Client: How can a nanobody grip a mostly helical surface where greasy side chains sit among charged ones? The target is an uncharacterized Escherichia coli endonuclease, possibly just one domain of it.

Target: DIHGRVVRVLDGDTIEVMDSRKAVRIRLVNIDAPEKKQDYGRWSTDMMKSLVAGKTVTVTYFQRDRYGRILGQVYAPDGMNVNQFMVRAGAAWVYEQYNTDPVLPVLQNEARQQKRGLWSDADPVPPWIWRHRK

Starting nanobody: QVQLVESGGGLVQAGGSLRLSCTASGYTIRNPILAWYRQAPGKERELVAAITTYGSTNYADSVKGRFTISRDNTKNTVSLQMDSLKPEDTAVYYCNALGIVISPGRTSDFWGQGTQVTVSS

Co-folded model of the target and the binder:
Amino acid sequence: DIHGRVVRVLDGDTIEVMDSRKAVRIRLVNIDAPEKKQDYGRWSTDMMKSLVAGKTVTVTYFQRDRYGRILGQVYAPDGMNVNQFMVRAGAAWVYEQYNTDPVLPVLQNEARQQKRGLWSDADPVPPWIWRHRK
Amino acid sequence: QVQLVESGGGLVQAGGSLRLSCTASGYTIRNPILAWYRQAPGKERELVAAITTYGSTNYADSVKGRFTISRDNTKNTVSLQMDSLKPEDTAVYYCNALGIVISPGRTSDFWGQGTQVTVSS
């Protein structure tokens, strides 16, 4: 596991964690947050900041991706599963095709029913669709 | 235990204004999302507005431009300024806080008891 202080929040699914003077980029596994320029991108980034900015987190990891990012589950100091909370708050989508956490679809449905965050939009656009618009 | 207490409801003429306030109390007051929901008789509860710790806001289409949510993190207070009220805004309004940690690894969704807003035509 990785234990380190969050030194940067890049967006709603990507953070940098500093441990012993080495910055490690963490991609939150199973979720996909709205892009910075996409509707609800700021909502998503602000949510991640409120949960982890400047705090020491625990990362339970999968393998690194081809860009060197840790693919992991992030836990706030109080034990909150950040990947799950981002979905519950309407701040990120479940990446259905690759999802390995059976709790995430349940939390996404709760967020949709409660119109949280991005789900308050009548026609929300998934980030993977938005990225391909021209 | 965490308690959310709403105030500011009441009876108002159409076109009028009200300001709702909600204060969170309890042993842990870290509320990444504070929100107002409403429920009219015979209808499902719906989101009215939400606000993050850093001030990003989210509004239902039906209230955009008329309602303004704000929060004071030092007082753990969220407010809803409701202007240009319509009879359709009549409902019980509930304060909501999501993300309060109640034990290691668990977060909870807390609701106030509600405050009645009645808008007469």

Consultant: It has to cover the nonpolar patches without stranding polar groups. All structures and binding effects here are computed, not measured. Numbering runs sequentially along each chain, not by an antibody scheme. Mutations are in the binder, and each design is compared with the reference, the best so far.

Client: Take L98N. In CDR3, Leu98 rests against the target's Phe85, Arg88, Ala89 and Arg116.

Consultant: It is predicted to be strongly deleterious, with no reliable binding mode. A polar amide probably suits this pocket of nonpolar groups and arginine stems poorly.

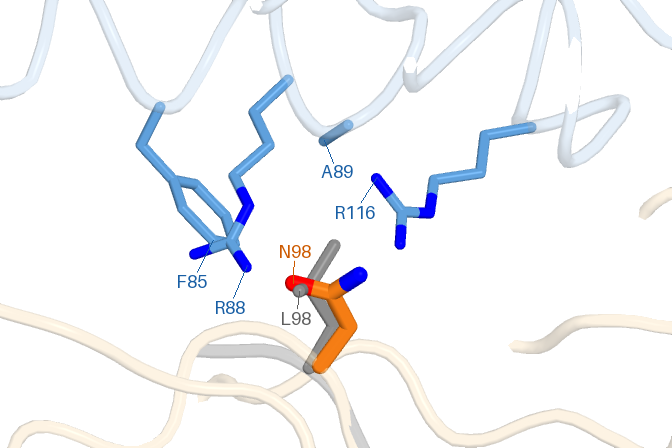
L98N overlaid on the reference pose near Phe85, Arg88, Ala89 and Arg116, with the old side chain gray, the new orange and target residues blue. The close-ups each come from a single predicted structure, whose polar contacts are dashed; only those that persist from model to model count as bonds in the text.

Client: What about L98E, putting an acid near those target arginines?

Consultant: Again the prediction is strongly deleterious, and placement is uncertain. Burying a charge probably costs more than the arginines could repay.

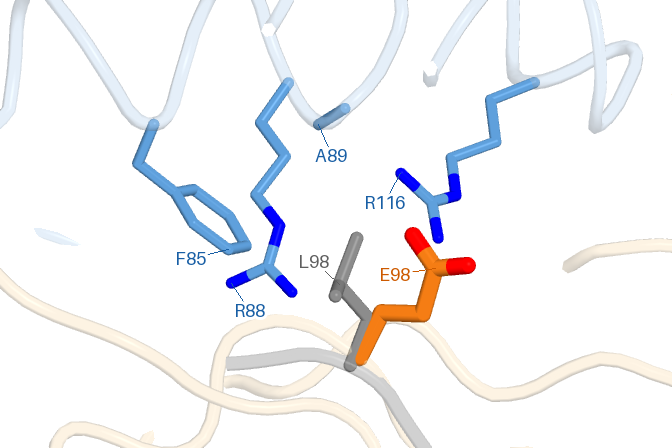
L98E overlaid on the reference pose near target Phe85, Arg88, Ala89 and Arg116.

Client: And S56W+N58T+V101N+G105Y? In CDR2, Ser56 and Asn58 touch target Trp43 and hydrogen-bond to Asp46 and Ser120, respectively; Asn58 also meets Gly117. In CDR3, Val101 contacts target Asp78, and Gly105 skims Asp78 through Met80.

Consultant: The set is predicted to be highly deleterious. No dependable complex emerges. Lost hydrogen bonds or added bulk could be responsible, but the mutations can't be separated.

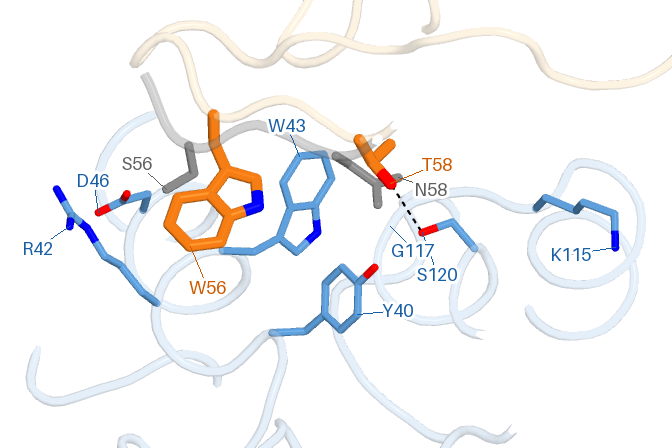
S56W and N58T near target Trp43, Asp46, Gly117 and Ser120.

Client: I33V+S103T? Ile33 in CDR1 lies against target Trp43 and Met47, while Ser103 in CDR3 has no stable partner.

Consultant: This pair is predicted to be beneficial and becomes the reference. Val33 keeps target Met47 but leaves Trp43, and Thr103 stays free. The smaller side chain may fit more comfortably, though neither mutation is isolated.

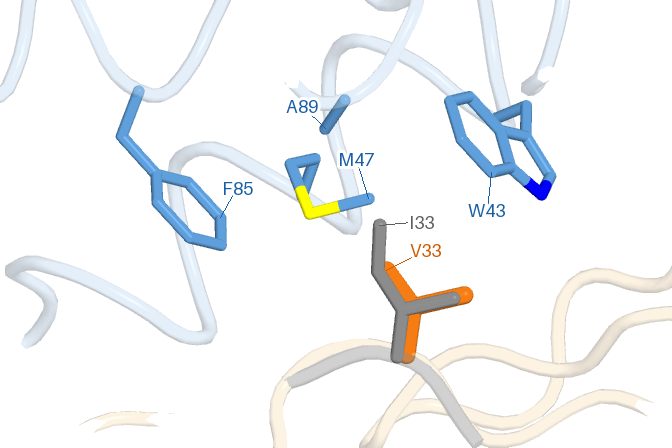
I33V near target Trp43, Met47 and Phe85.

Client: I100V+D109Y, both in CDR3? Ile100 grazes target Leu51, Asp78 and Met80. Asp109 forms a salt bridge with target Arg116 but sits near the like-charged Glu110.

Consultant: A strongly deleterious effect is predicted, without a trustworthy pose. Losing the salt bridge may outweigh any relief from repulsion, although Val100 could contribute.

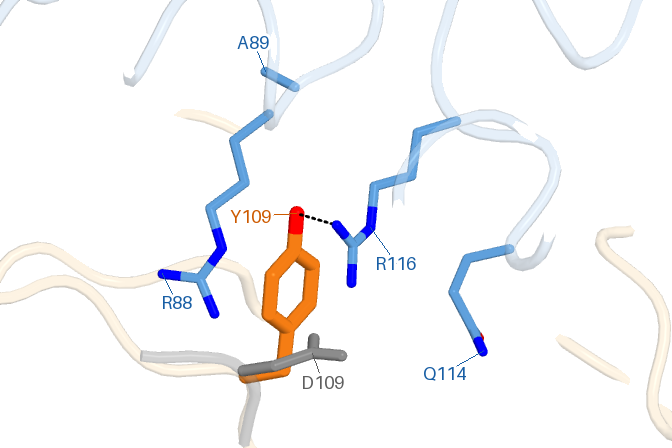
D109Y near target Arg88, Gln114 and Arg116.

Client: Y54K+G105Q? Tyr54 in CDR2 covers target Asp46, Lys49 and Ser50; Gly105 only brushes the target's Asp78 loop.

Consultant: Together they are predicted to be very deleterious, leaving the docking unresolved. Lysine gives up a broad ring and could repel target Lys49, but the glutamine may matter too.

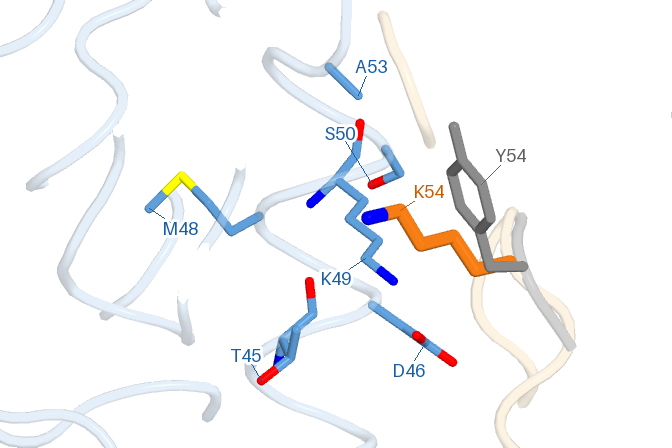
Y54K overlaid on the reference pose near target Asp46, Lys49 and Ser50.

Client: T53S? Thr53 in CDR2 just reaches target Ser50.

Consultant: That is predicted to be neutral, so the reference stays. Serine makes the same glancing contact, suggesting the methyl group does little.

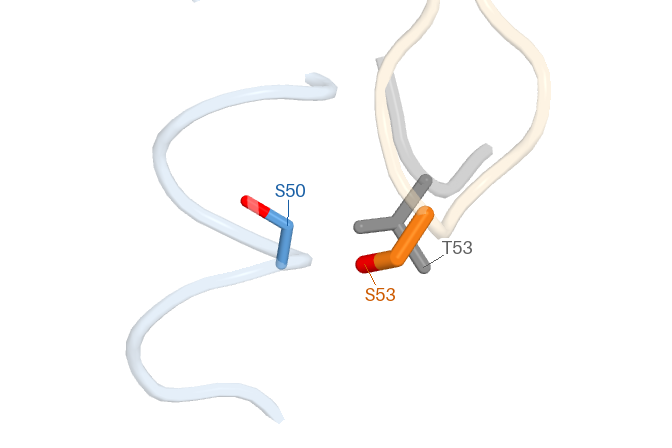
T53S beside target Ser50.

Client: P32D+N58L+G105N+S108I? Pro32 in CDR1 sits on target Leu51 and Phe85, and Asn58 hydrogen-bonds to target Ser120 and the Gly117 backbone. Gly105 and Ser108 lightly touch the target's Asp78 loop and Arg88, respectively.

Consultant: The combination is predicted to be severely deleterious, with no convincing arrangement. It puts charge on a greasy patch and removes a hydrogen-bonding amide; either might hurt.

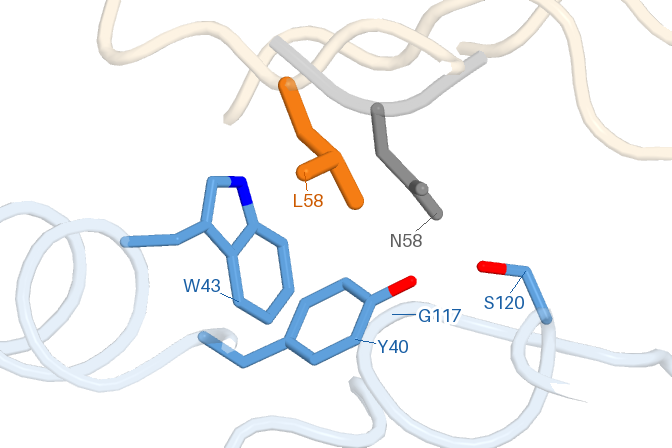
N58L near target Trp43, Gly117 and Ser120.

Client: R30M+Y54S+L98F+G105M? In this reference, Arg30 in CDR1 hydrogen-bonds to the target's Ser50 and Leu51 backbone and pairs with Asp78, near the like-charged Lys55. Tyr54, Leu98 and Gly105 sit as before.

Consultant: The predicted effect is strongly deleterious, and the binder finds no settled position. Phenylalanine might crowd the leucine's pocket, but the arginine and tyrosine are gone too, so blame is unclear.

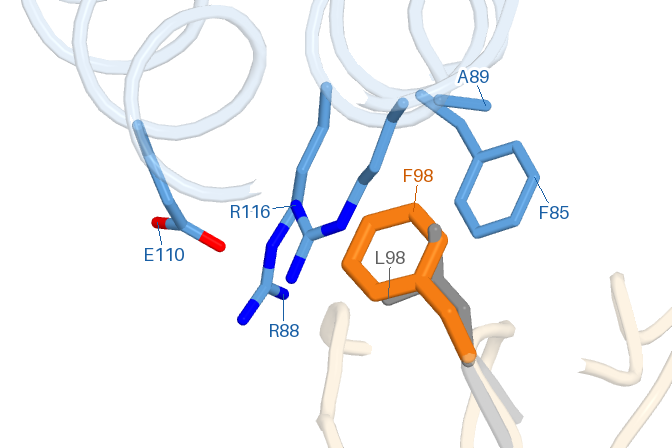
L98F overlaid on the reference pose near target Phe85, Arg88, Ala89 and Arg116.

Client: T107K? Thr107 in CDR3 leans on target Met80 and Phe85 and hydrogen-bonds to Arg88.

Consultant: It is predicted to be deleterious. Lys107 holds no lasting contact, although the binder's Gly99 backbone gains a hydrogen bond to target Arg88. A long cation probably suits neither the nonpolar patch nor the neighboring arginine.

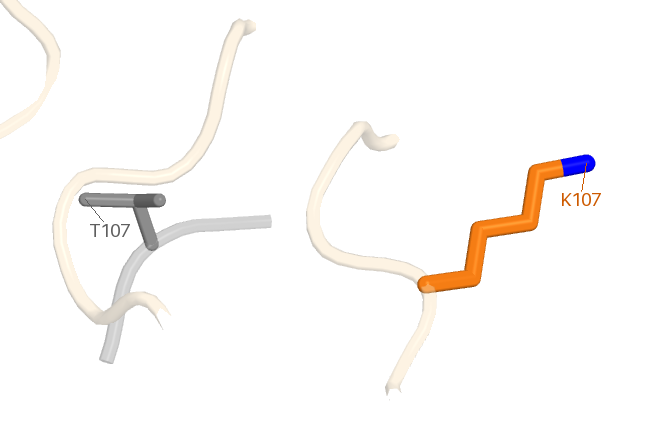
T107K with the old binder overlaid on the new pose and no target residue close enough to draw.

Client: T52H? Thr52 in CDR2 rests on target Trp43.

Consultant: The prediction is strongly deleterious. His52 touches target Trp43, Asp46 and Met47 and hydrogen-bonds to the Asp46 backbone, but the binder's Ser56 stops packing against Asp46. The ring may gain its contacts by disturbing the loop's fit.

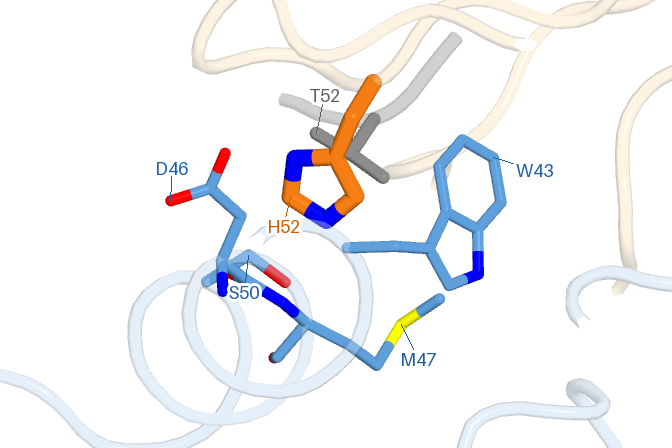
T52H near target Trp43, Asp46 and Met47.

Client: Y54A, removing the ring that covers target Asp46, Lys49 and Ser50?

Consultant: This is predicted to be plainly deleterious. Alanine retains only target Ser50, so the ring's reach along the helix appears useful.

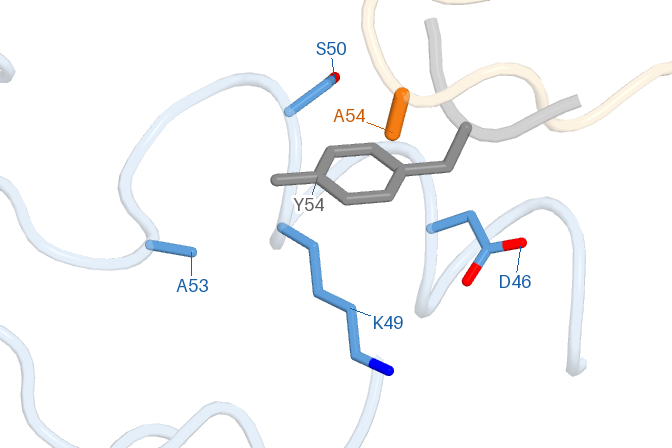
Y54A near target Asp46, Lys49 and Ser50.

Client: P32L, where the proline meets target Leu51 and Phe85?

Consultant: Leucine is predicted to be highly deleterious and yields no credible pose. Being nonpolar seems insufficient; proline's compactness or its restraint on the loop may matter.

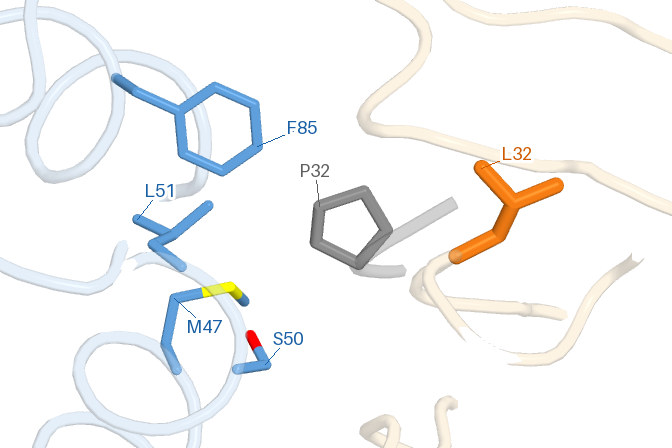
P32L near target Met47, Leu51 and Phe85.

Client: S56F+L98N? Ser56 touches target Trp43 and bonds to Asp46, while Leu98 fills the pocket by target Phe85.

Consultant: They are predicted to be strongly deleterious, with the complex poorly defined. L98N did that alone, so this says little about Phe56.

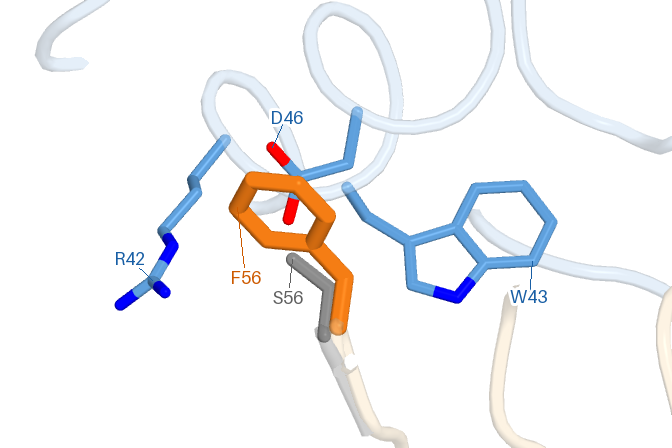
S56F overlaid on the reference pose near target Arg42, Trp43 and Asp46.

Client: T53S+T103S+T107V+S108G? Thr53 and Ser108 graze target Ser50 and Arg88, respectively, and Thr103 is free. Thr107 contacts target Met80, Phe85 and Arg88.

Consultant: The set is predicted to be beneficial and is the new reference. Val107 keeps the packing and bonds to target Arg88 through its backbone; the other mutated positions change little. Binder Glu44 gains a salt bridge with target Lys115, Leu47 meets target Ser120, and the Tyr54 backbone bonds to target Ser50. Binder Arg30 loses its links to target Leu51 and Asp78, along with its proximity to Lys55. Valine plausibly suits the greasy patch, but can't take sole credit.

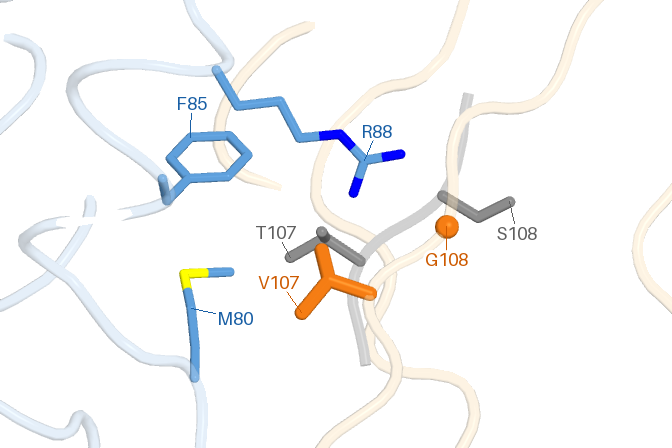
T107V and S108G near target Met80, Phe85 and Arg88.

Client: N58S+V101R? Here Asn58 lies against target Trp43, and Val101 against target Asp78 and Met80.

Consultant: A strongly deleterious result is predicted. Ser58 still touches target Trp43. Arg101 forms a salt bridge with target Asp78, but leaves Met80 and approaches Lys55, and binder Tyr54 loses its backbone bond. Repulsion and lost packing may outweigh the new bridge, though Ser58 could share the blame.

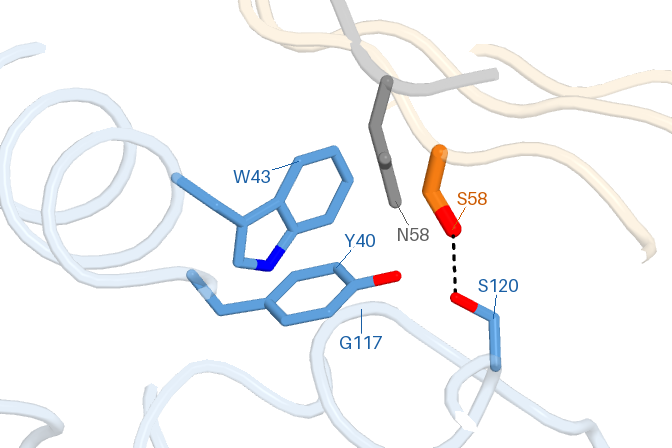
N58S near target Trp43, Gly117 and Ser120.

Client: N31I? Asn31 in CDR1 has no consistent contact with the target.

Consultant: It is predicted to be beneficial and joins the reference. Ile31 has no steady partner either. Binder Ser56 packs against target Trp43 and Asn58 bonds to the target's Gly117 backbone, while the recent gains at binder Glu44, Leu47 and Tyr54 disappear. These contacts don't clearly explain the improvement.

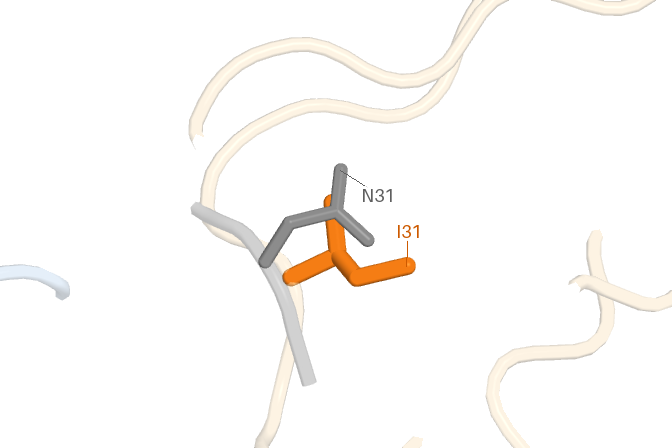
N31I, with no target residue close enough to draw.

Client: A50I+T57G+V101T+D109N? Ala50 and Thr57 in CDR2 skim target Trp43. Val101 touches target Asp78 and Met80, and Asp109 pairs with target Arg116.

Consultant: This is predicted to be severely deleterious. Ile50 packs against target Trp43 and Gly57 still grazes it, but Thr101 loses steady contact and Asn109 makes only a hydrogen bond to target Arg116. Binder Asn58 loses its bonds to target Gly117 and Ser120. Binder Tyr37 gains packing on target Gln114, and Arg30 bonds to the target's Ser50 backbone while nearing Lys55. The losses probably dominate.

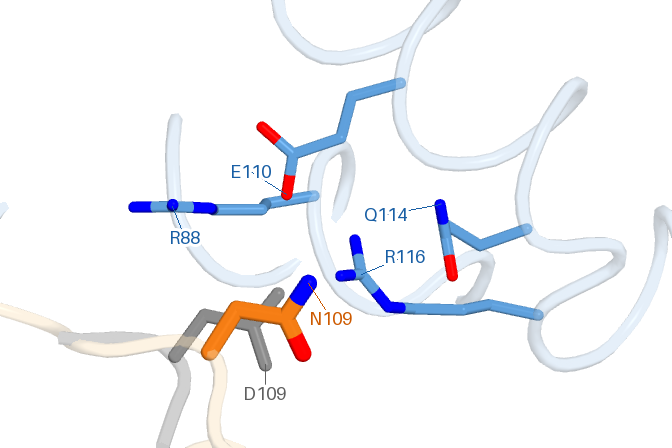
D109N near target Arg88, Glu110 and Arg116.

Client: Which design comes out best?

Consultant: The one carrying N31I+I33V+T53S+T107V+S108G. It is predicted to be far better than the start, with a confidently modelled interface.

Final nanobody: QVQLVESGGGLVQAGGSLRLSCTASGYTIRIPVLAWYRQAPGKERELVAAITSYGSTNYADSVKGRFTISRDNTKNTVSLQMDSLKPEDTAVYYCNALGIVISPGRVGDFWGQGTQVTVSS

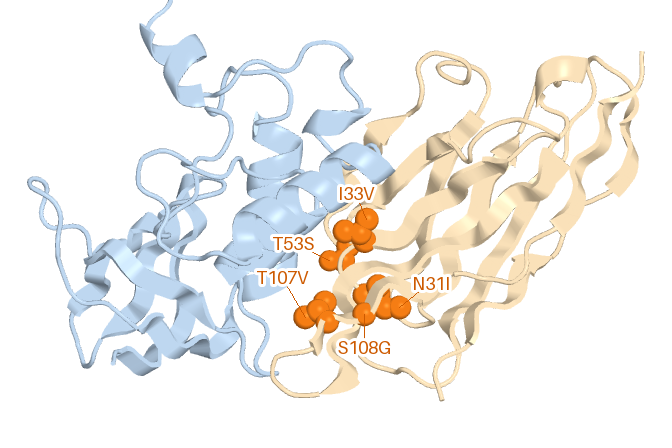
The final complex, with the target pale blue, the binder pale orange and side chains differing from the start as orange spheres.

Client: So what does this target want?

Consultant: The predictions favor compact nonpolar side chains over its Met47, Leu51, Met80 and Phe85 surface: the binder's Pro32, Val33, Leu98, Val101 and Val107. Along the target's Trp43 helix, they favor a small residue at binder position 52 and a broad ring at 54.

The best model also keeps polar partners: binder Ser56 for target Asp46, Asn58 for target Gly117 and Ser120, and Asp109 for target Arg116, though none was changed alone. In the framework, Tyr37 bonds to the target's Gln114 backbone and Leu47 rests on its Lys115.

The predictions argue against polar or charged groups at binder position 98, lysine at 107, extra bulk at 32 or 52, and trimming the ring at 54. An added contact seems worthwhile only if the surrounding fit survives.